Substitutions in a minibinder for a Nocardioides DUF302 protein

The target is a DUF302 domain-containing protein from Nocardioides.

Target sequence: MGQAYSITRSVQGAYDSVLEAVREALVDEGIAIVTEFDIRESFLKNLDVEVPPQIILGACQSGLAYQALQVDPSIAVLIPVNVVVRYVDEETTIVEAFDPATIAGLTGGDAVRRLATDARARIVAALNSLEN

Starting binder sequence: SREKREERERALVEEFIKELKEAFEEGKEKKDLELLKAIYDELQALIDYYQNPENREKFRELKEEVEEYIEELKEELGEEQ

Here is the predicted structure of the unmutated complex.
Amino acid sequence: MGQAYSITRSVQGAYDSVLEAVREALVDEGIAIVTEFDIRESFLKNLDVEVPPQIILGACQSGLAYQALQVDPSIAVLIPVNVVVRYVDEETTIVEAFDPATIAGLTGGDAVRRLATDARARIVAALNSLEN
Amino acid sequence: SREKREERERALVEEFIKELKEAFEEGKEKKDLELLKAIYDELQALIDYYQNPENREKFRELKEEVEEYIEELKEELGEEQ
């Protein structure tokens, strides 16, 4: 269904409605959105190029972030992790999240691995809530 | 729902406790002080991460068992550090 480093869902719904649902689902799981990069807005403004709606949300679960940084400060390059919302058509939107288990594979710590498992379960729960 | 999130967390914590107990038994069988210390440190990190008192207590109880064994093993091996 996606790359090894990502969790992907095809969601029935218009882009704006799915984006709002994504924001709510992440908050419900204790995951903060700390950065946003609206690709459509950026490319129109900076390049005068029109592309379909797509936004990158920087998601952070503070508990995992804190513990991961205690193990390896260089992991900061992967914090926040990206959740992408991408327009497909009027009734379909793709949502893709970086798989936090990838962070554990990079750091090598068992504590980070288990906390990344918890973070992944939260992201999966959030994404699954979008499918109904 | 908050209830579904709490149940999911409880199930995951039970799985982690099971895995950590298995690692503890391995550390005891092998008298592997480095593994035992790593298990202790991981339990502390899990205690710091989770907020639910029942889940925190499960990790705390295991951490106390591991700490007690580490002290016994250090005496057996003649280690002071």
């Amino acid at each position: 269904m996606g790359q090894a480093y990502s969790i992907t869902r095809s969601v029935q719904g218009a882009y704006d409605s799915v984006l709002e649902a994504v924001r709510e689902a992440l908050v419900d799981e204790g995951i903060a959105i700390v950065t946003e990069f609206d690709i459509r807005e950026s490319f129109l403004k900076n390049l005068d190029v029109e592309v379909p709606p797509q936004i990158i949300l920087g998601a952070c679960q503070s508990g995992l972030a804190y513990q991961a940084l205690q193990v390896d400060p260089s992991i900061a390059v992967l914090i926040p992790v990206n959740v992408v919302v991408r327009y497909v058509d009027e009734e379909t939107t793709i949502v893709e999240a970086f798989d936090p288990a990838t962070i554990a594979g990079l750091t090598g710590g068992d504590a980070v691995r288990r906390l990344a498992t918890d973070a992944r379960a939260r992201i999966v729960a959030a994404l699954n809530s979008l499918e109904n | 729902s908050r209830e579904k999130r709490e149940e999911r967390e409880r199930a995951l914590v039970e799985e982690f406790i099971k895995e950590l107990k298995e690692a503890f038994e391995e550390g005891k069988e092998k008298k592997d002080l480095e593994l035992l210390k790593a298990i202790y440190d991981e339990l502390q990190a899990l205690i710091d991460y989770y907020q639910n008192p029942e889940n925190r207590e499960k990790f705390r109880e295991l951490k106390e068992e591991v700490e007690e064994y580490i002290e016994e093993l250090k005496e057996e091996l003649g280690e002071e550090q």

All structures and outcomes here are computed predictions, untested by experiment.

The first trial makes p.Tyr49Trp in helix 2 of the binder, where tyrosine lies against target Gly63, Leu64 and Asp118, hydrogen-bonding to the last. When it is introduced into the parent (the best design so far), predicted binding is greatly weakened. The variant has no reliably placed interface; the larger indole may fit poorly. The starting design remains the parent.

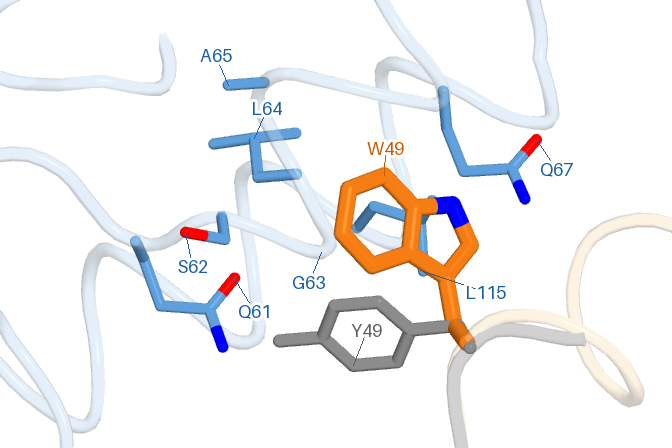
The p.Tyr49Trp variant is overlaid on the parent near target Gly63 and Leu64, with the old side chain gray, the new orange and target residues blue. Throughout, dashed lines are the polar contacts of just the one model drawn; the description keeps to bonds found in a majority of the models.

Next, p.Arg8Phe/p.Phe16Tyr alters helix 1, where Arg8 forms a salt bridge with target Glu29 and Phe16 rests on target Arg114 and Thr117. Afterward, the binder shows a large loss in predicted affinity. Its placement is uncertain, and either the lost charge or the added hydroxyl could be responsible.

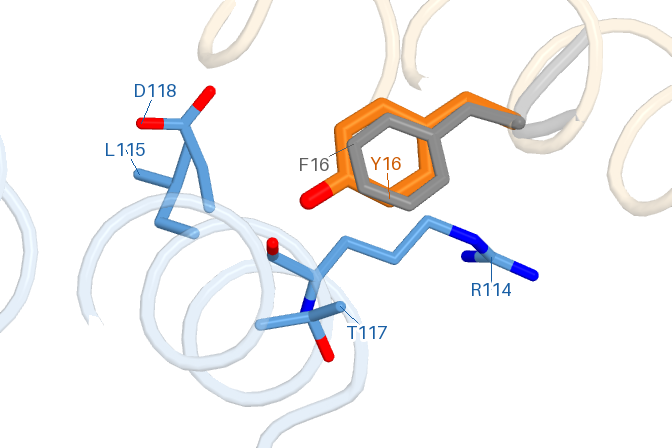
An overlay shows p.Phe16Tyr near target Arg114 and Thr117.

The pair p.Glu19Gln/p.Glu42Lys replaces glutamates in helices 1 and 2 that both form salt bridges with target Arg114. Binder Glu42 also touches target Ala111 and the like-charged Asp110. The pair presumably makes the binder far inferior to the parent. No dependable binding mode emerges, perhaps because Arg114 loses both partners.

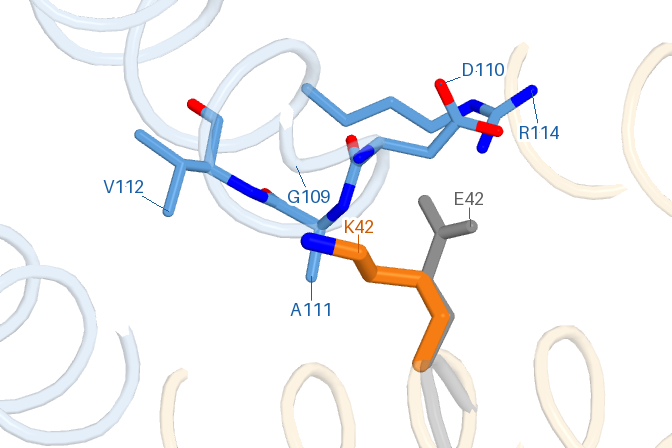
An overlay shows p.Glu42Lys near target Asp110, Ala111 and Arg114.

Taken alone, p.Glu42Lys changes only the helix 2 partner of target Arg114. It is a major setback for predicted binding. The complex is again ill-defined, so this substitution suffices for a large loss. Lysine could complement target Asp110, but pairing with Arg114 apparently matters more.

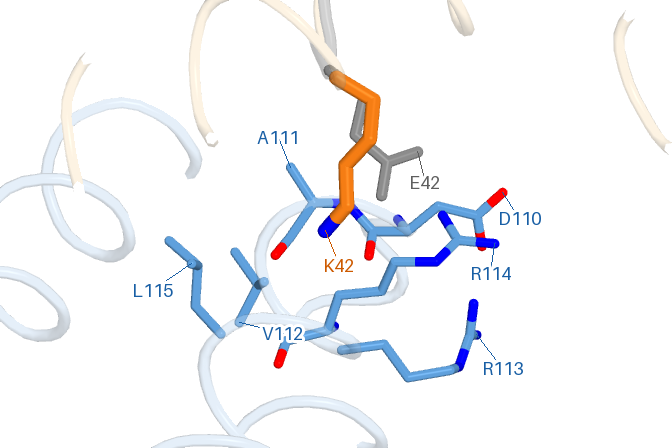
An overlay shows p.Glu42Lys beside target residues Asp110 through Leu115.

With p.Arg8Ile, a branched hydrocarbon replaces the binder arginine paired with target Glu29. When it enters the parent, modelled binding is sharply weakened. No new contacts can be trusted, but isoleucine's inability to form a salt bridge is a likely cause.

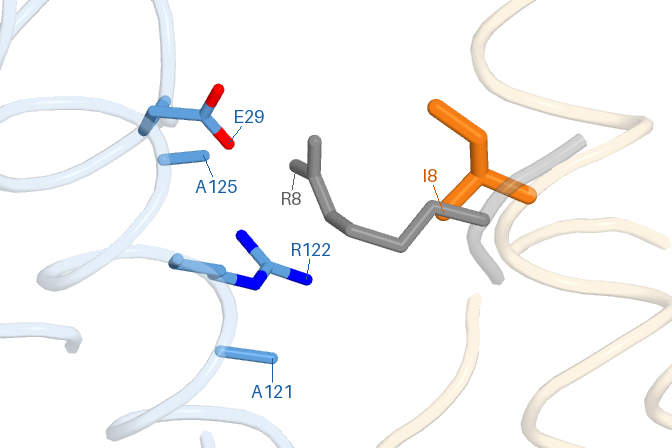
An overlay shows p.Arg8Ile near target Glu29 and Arg122.

The substitution p.Arg8Ala trims that same partner of target Glu29 to a methyl group. The binder then shows a large loss in computed affinity, and its position is unresolved. Since alanine is small and suits helices, the missing arginine is a likelier explanation than crowding.

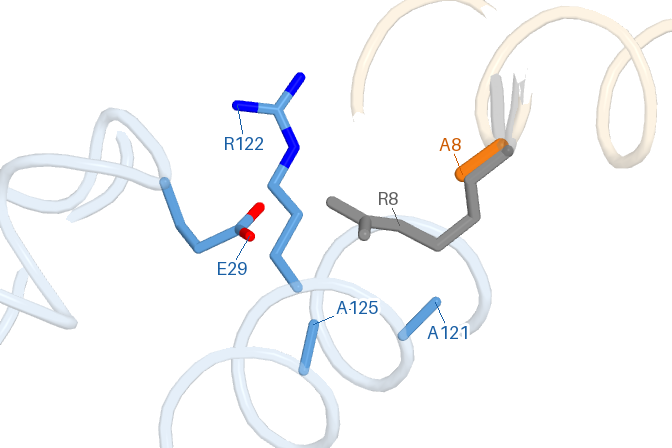
An overlay shows p.Arg8Ala near target Glu29 and Ala125.

In p.Phe16Ser/p.Glu42Tyr, the binder exchanges both the ring lying on target Arg114 and Thr117 and an acid paired with Arg114. This is expected to leave it far inferior to the parent. The interface cannot be placed reliably; lost packing, lost charge or both may contribute.

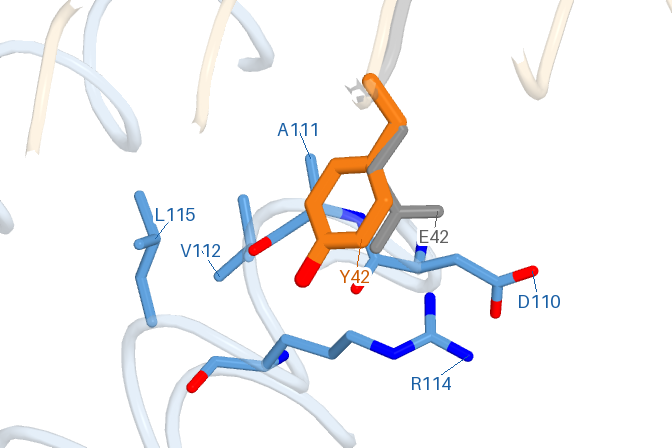
An overlay shows p.Glu42Tyr near target Asp110 and Arg114.

In helix 1, p.Leu20Ile swaps a leucine touching target Arg114 for its isomer. It is a severe setback for modelled binding. No clear arrangement results. Branching nearer the backbone may spoil the fit against the arginine or within the binder itself.

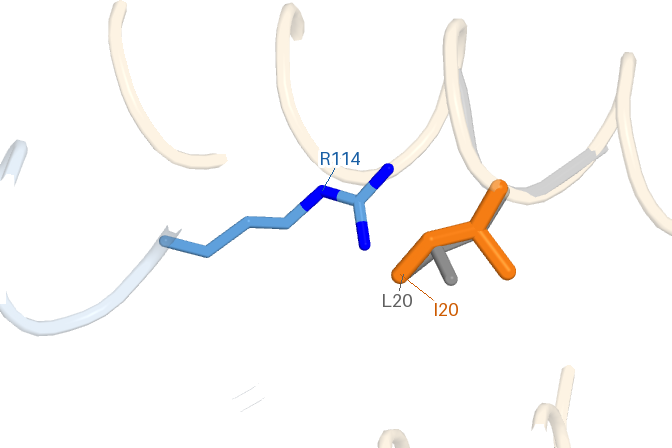
An overlay shows p.Leu20Ile beside target Arg114.

The substitution p.Arg8Pro returns to the salt bridge with target Glu29. When it is made in the parent, predicted binding is much weakened, and the docking becomes uncertain. Proline may distort helix 1, although loss of the charge would account for every replacement tried here.

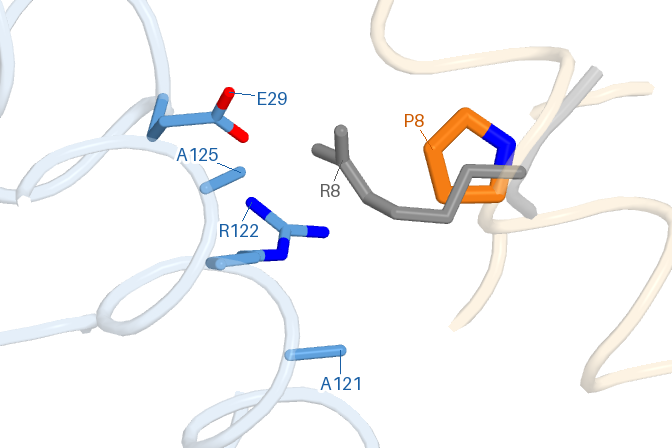
An overlay shows p.Arg8Pro near target Glu29 and Ala121.

With p.Glu42Asp, the binder acid beside target Asp110, Ala111 and Arg114 shortens by one methylene. Afterward, predicted affinity falls far below the parent's. The contacts are unresolved, but charge alone seems insufficient: glutamate's reach, or its greater preference for helices, probably matters too.

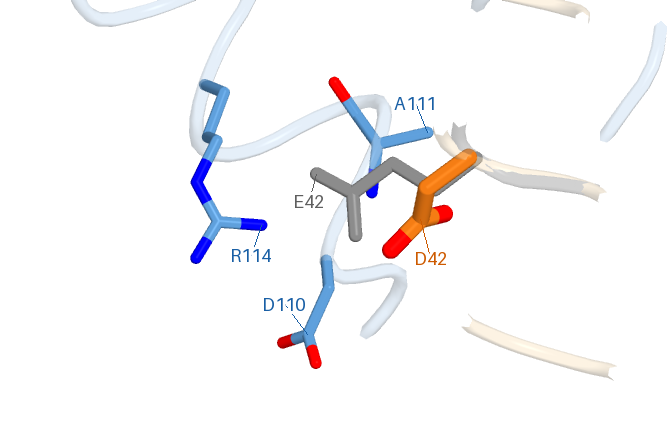
An overlay shows p.Glu42Asp near target Asp110, Ala111 and Arg114.

The pair p.Phe16Leu/p.Tyr50Asn replaces two binder aromatics: Phe16, against target Arg114 and Thr117, and the loop residue Tyr50, hydrogen-bonded to target Asp118. It presumably makes the binder much inferior to the parent. No convincing complex appears. Leucine lacks a flat face and asparagine may not reach Asp118, but their effects cannot be separated.

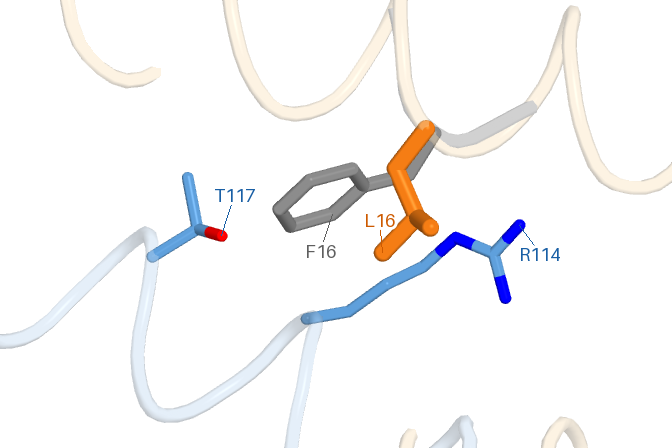
An overlay shows p.Phe16Leu near target Arg114 and Thr117.

The pair p.Ala23Glu/p.Asp48Asn replaces a helix 1 alanine without persistent target contact and a helix 2 aspartate that grazes target Gln67. It is a large improvement for predicted binding, and the variant becomes the parent. Binder Glu23 forms a salt bridge with target Arg114, while Asn48 lies against Gln67 and hydrogen-bonds to it. Added charge complementarity and a better-matched amide are both plausible causes, and neither is isolated.

Elsewhere, binder Leu12 gains contact with target Ala121, binder Glu42 hydrogen-bonds to the backbone of target Arg114, and binder Arg8 approaches the like-charged target Arg122. Binder Tyr49 loses its packing and hydrogen bond with target Asp118, suggesting that these are dispensable.

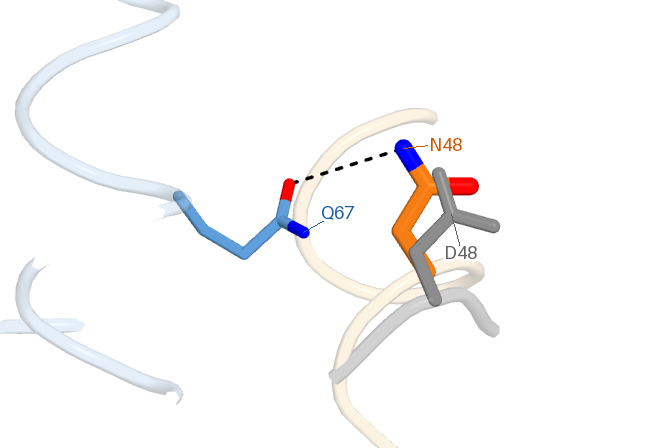
The substitution p.Asp48Asn is shown beside target Gln67.

In helix 2, p.Leu46Val shortens a leucine nestled against target Arg114 and Leu115. When it is introduced into the new parent, computed binding is greatly weakened. The binder has no dependable placement, possibly because valine falls short of that surface and suits a helix less well.

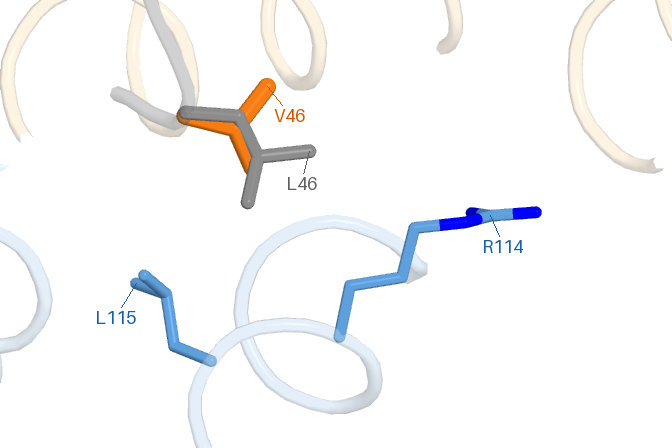
The substitution p.Leu46Val is shown near target Arg114 and Leu115.

In helix 3, p.Glu72Lys reverses the charge of a residue with no lasting target contact. Afterward, the binder shows a gain in predicted affinity and becomes the parent. Lys72 makes no lasting contact either, although binder Arg5 gains a salt bridge with target Glu29 and binder Glu42 loses contact with target Ala111. The effect is presumably indirect, since contacts at position 72 do not explain it.

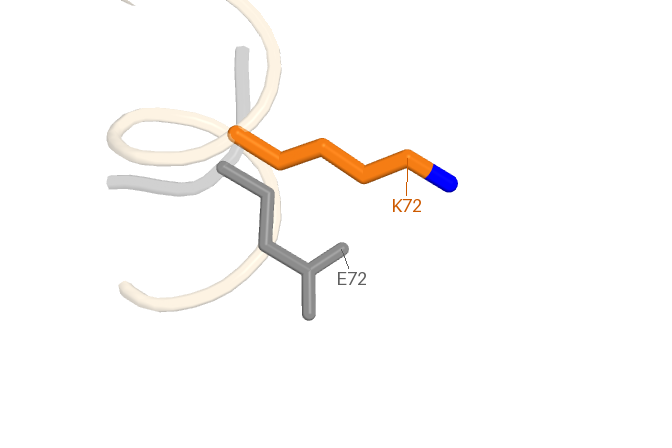
The substitution p.Glu72Lys is shown, with no target residue near enough to draw.

The pair p.Phe16Tyr/p.Asn48Phe alters the binder ring on target Arg114 and Thr117 and the amide against target Gln67. It is expected to make the binder far inferior to the parent. The interface is ill-defined. Both variants containing Tyr16 fare badly, casting suspicion on its hydroxyl, but the bulky Phe48 could equally be responsible here.

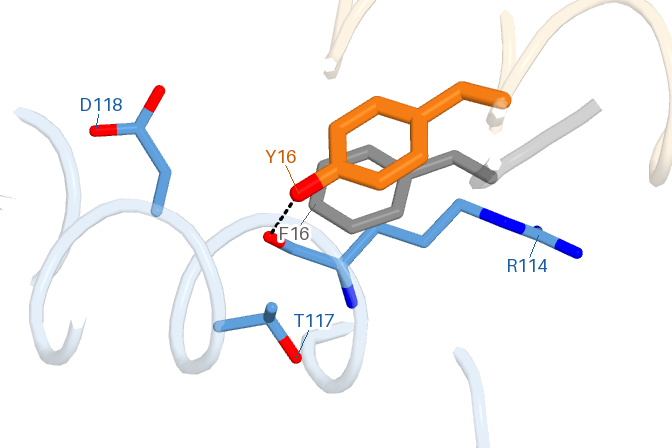
The substitution p.Phe16Tyr is shown near target Arg114, Thr117 and Asp118.

In helix 1, p.Leu12Arg replaces a leucine lying on target Asp118 and Ala121. It is a major setback for predicted binding. Arg12 keeps both contacts and forms a salt bridge with Asp118, but sits near the positive target Arg122. Binder Tyr49 regains its contacts with Asp118, binder Arg8 no longer lies close to Arg122, and binder Glu42 loses contact with target Val112. Repulsion and the cost of partly burying a charge may outweigh the new bonds.

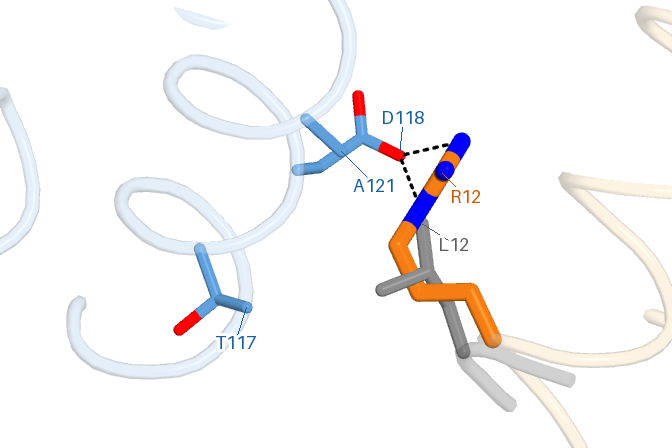
The substitution p.Leu12Arg is shown near target Thr117, Asp118 and Ala121.

The substitution p.Tyr50Arg replaces the binder's loop tyrosine, which hydrogen-bonds to target Asp118. When it enters the parent, modelled binding is sharply weakened. No trustworthy interface remains. Although arginine could pair with aspartate, the site apparently prefers tyrosine's shape and neutrality.

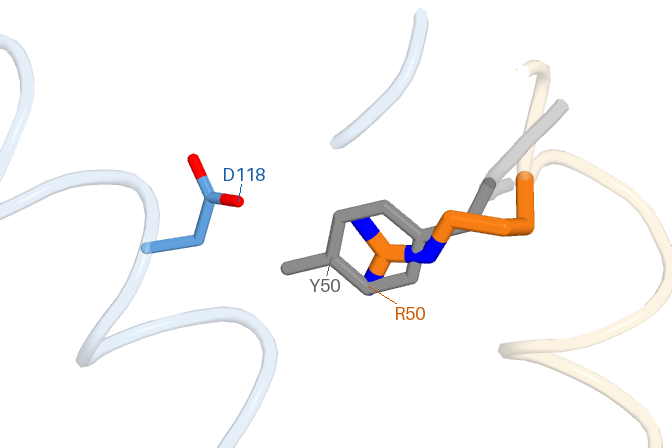
An overlay shows p.Tyr50Arg beside target Asp118.

The best design overall carries p.Ala23Glu/p.Asp48Asn/p.Glu72Lys. It has a confidently modelled interface and is predicted to bind far better than the starting design.

Final binder sequence: SREKREERERALVEEFIKELKEEFEEGKEKKDLELLKAIYDELQALINYYQNPENREKFRELKEEVEEYIEKLKEELGEEQ

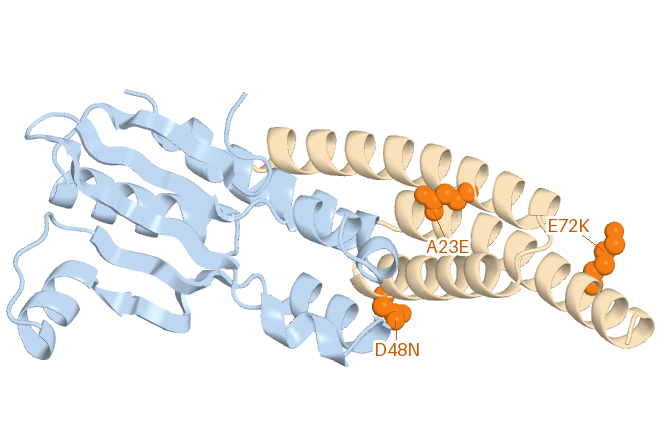
The final complex shows the target in pale blue, the binder in pale orange and the substituted side chains as orange spheres.

The predictions favor a binder that surrounds target Arg114, with glutamates at binder positions 19, 23 and 42 meeting its charge and Phe16, Leu20 and Leu46 supplying nonpolar packing. They also favor arginines at positions 5 and 8 facing target Glu29, leucine at 12 over target Asp118 and Ala121, and asparagine at 48 beside target Gln67. Binder Tyr49 covers target Gly63 and Leu64 and hydrogen-bonds to target Arg122, while binder Tyr50 hydrogen-bonds to target Asp118. Away from the interface, lysine is preferred to glutamate at 72. Support is less direct at positions 16, 19, 23 and 48, changed only in pairs, and at 5, never changed.

The predictions disfavor removing the binder's arginine at 8, shortening or reversing the acid at 42, placing beta-branched residues at 20 or 46, enlarging the ring at 49, and putting arginine at 12 or 50, even with a target acid nearby.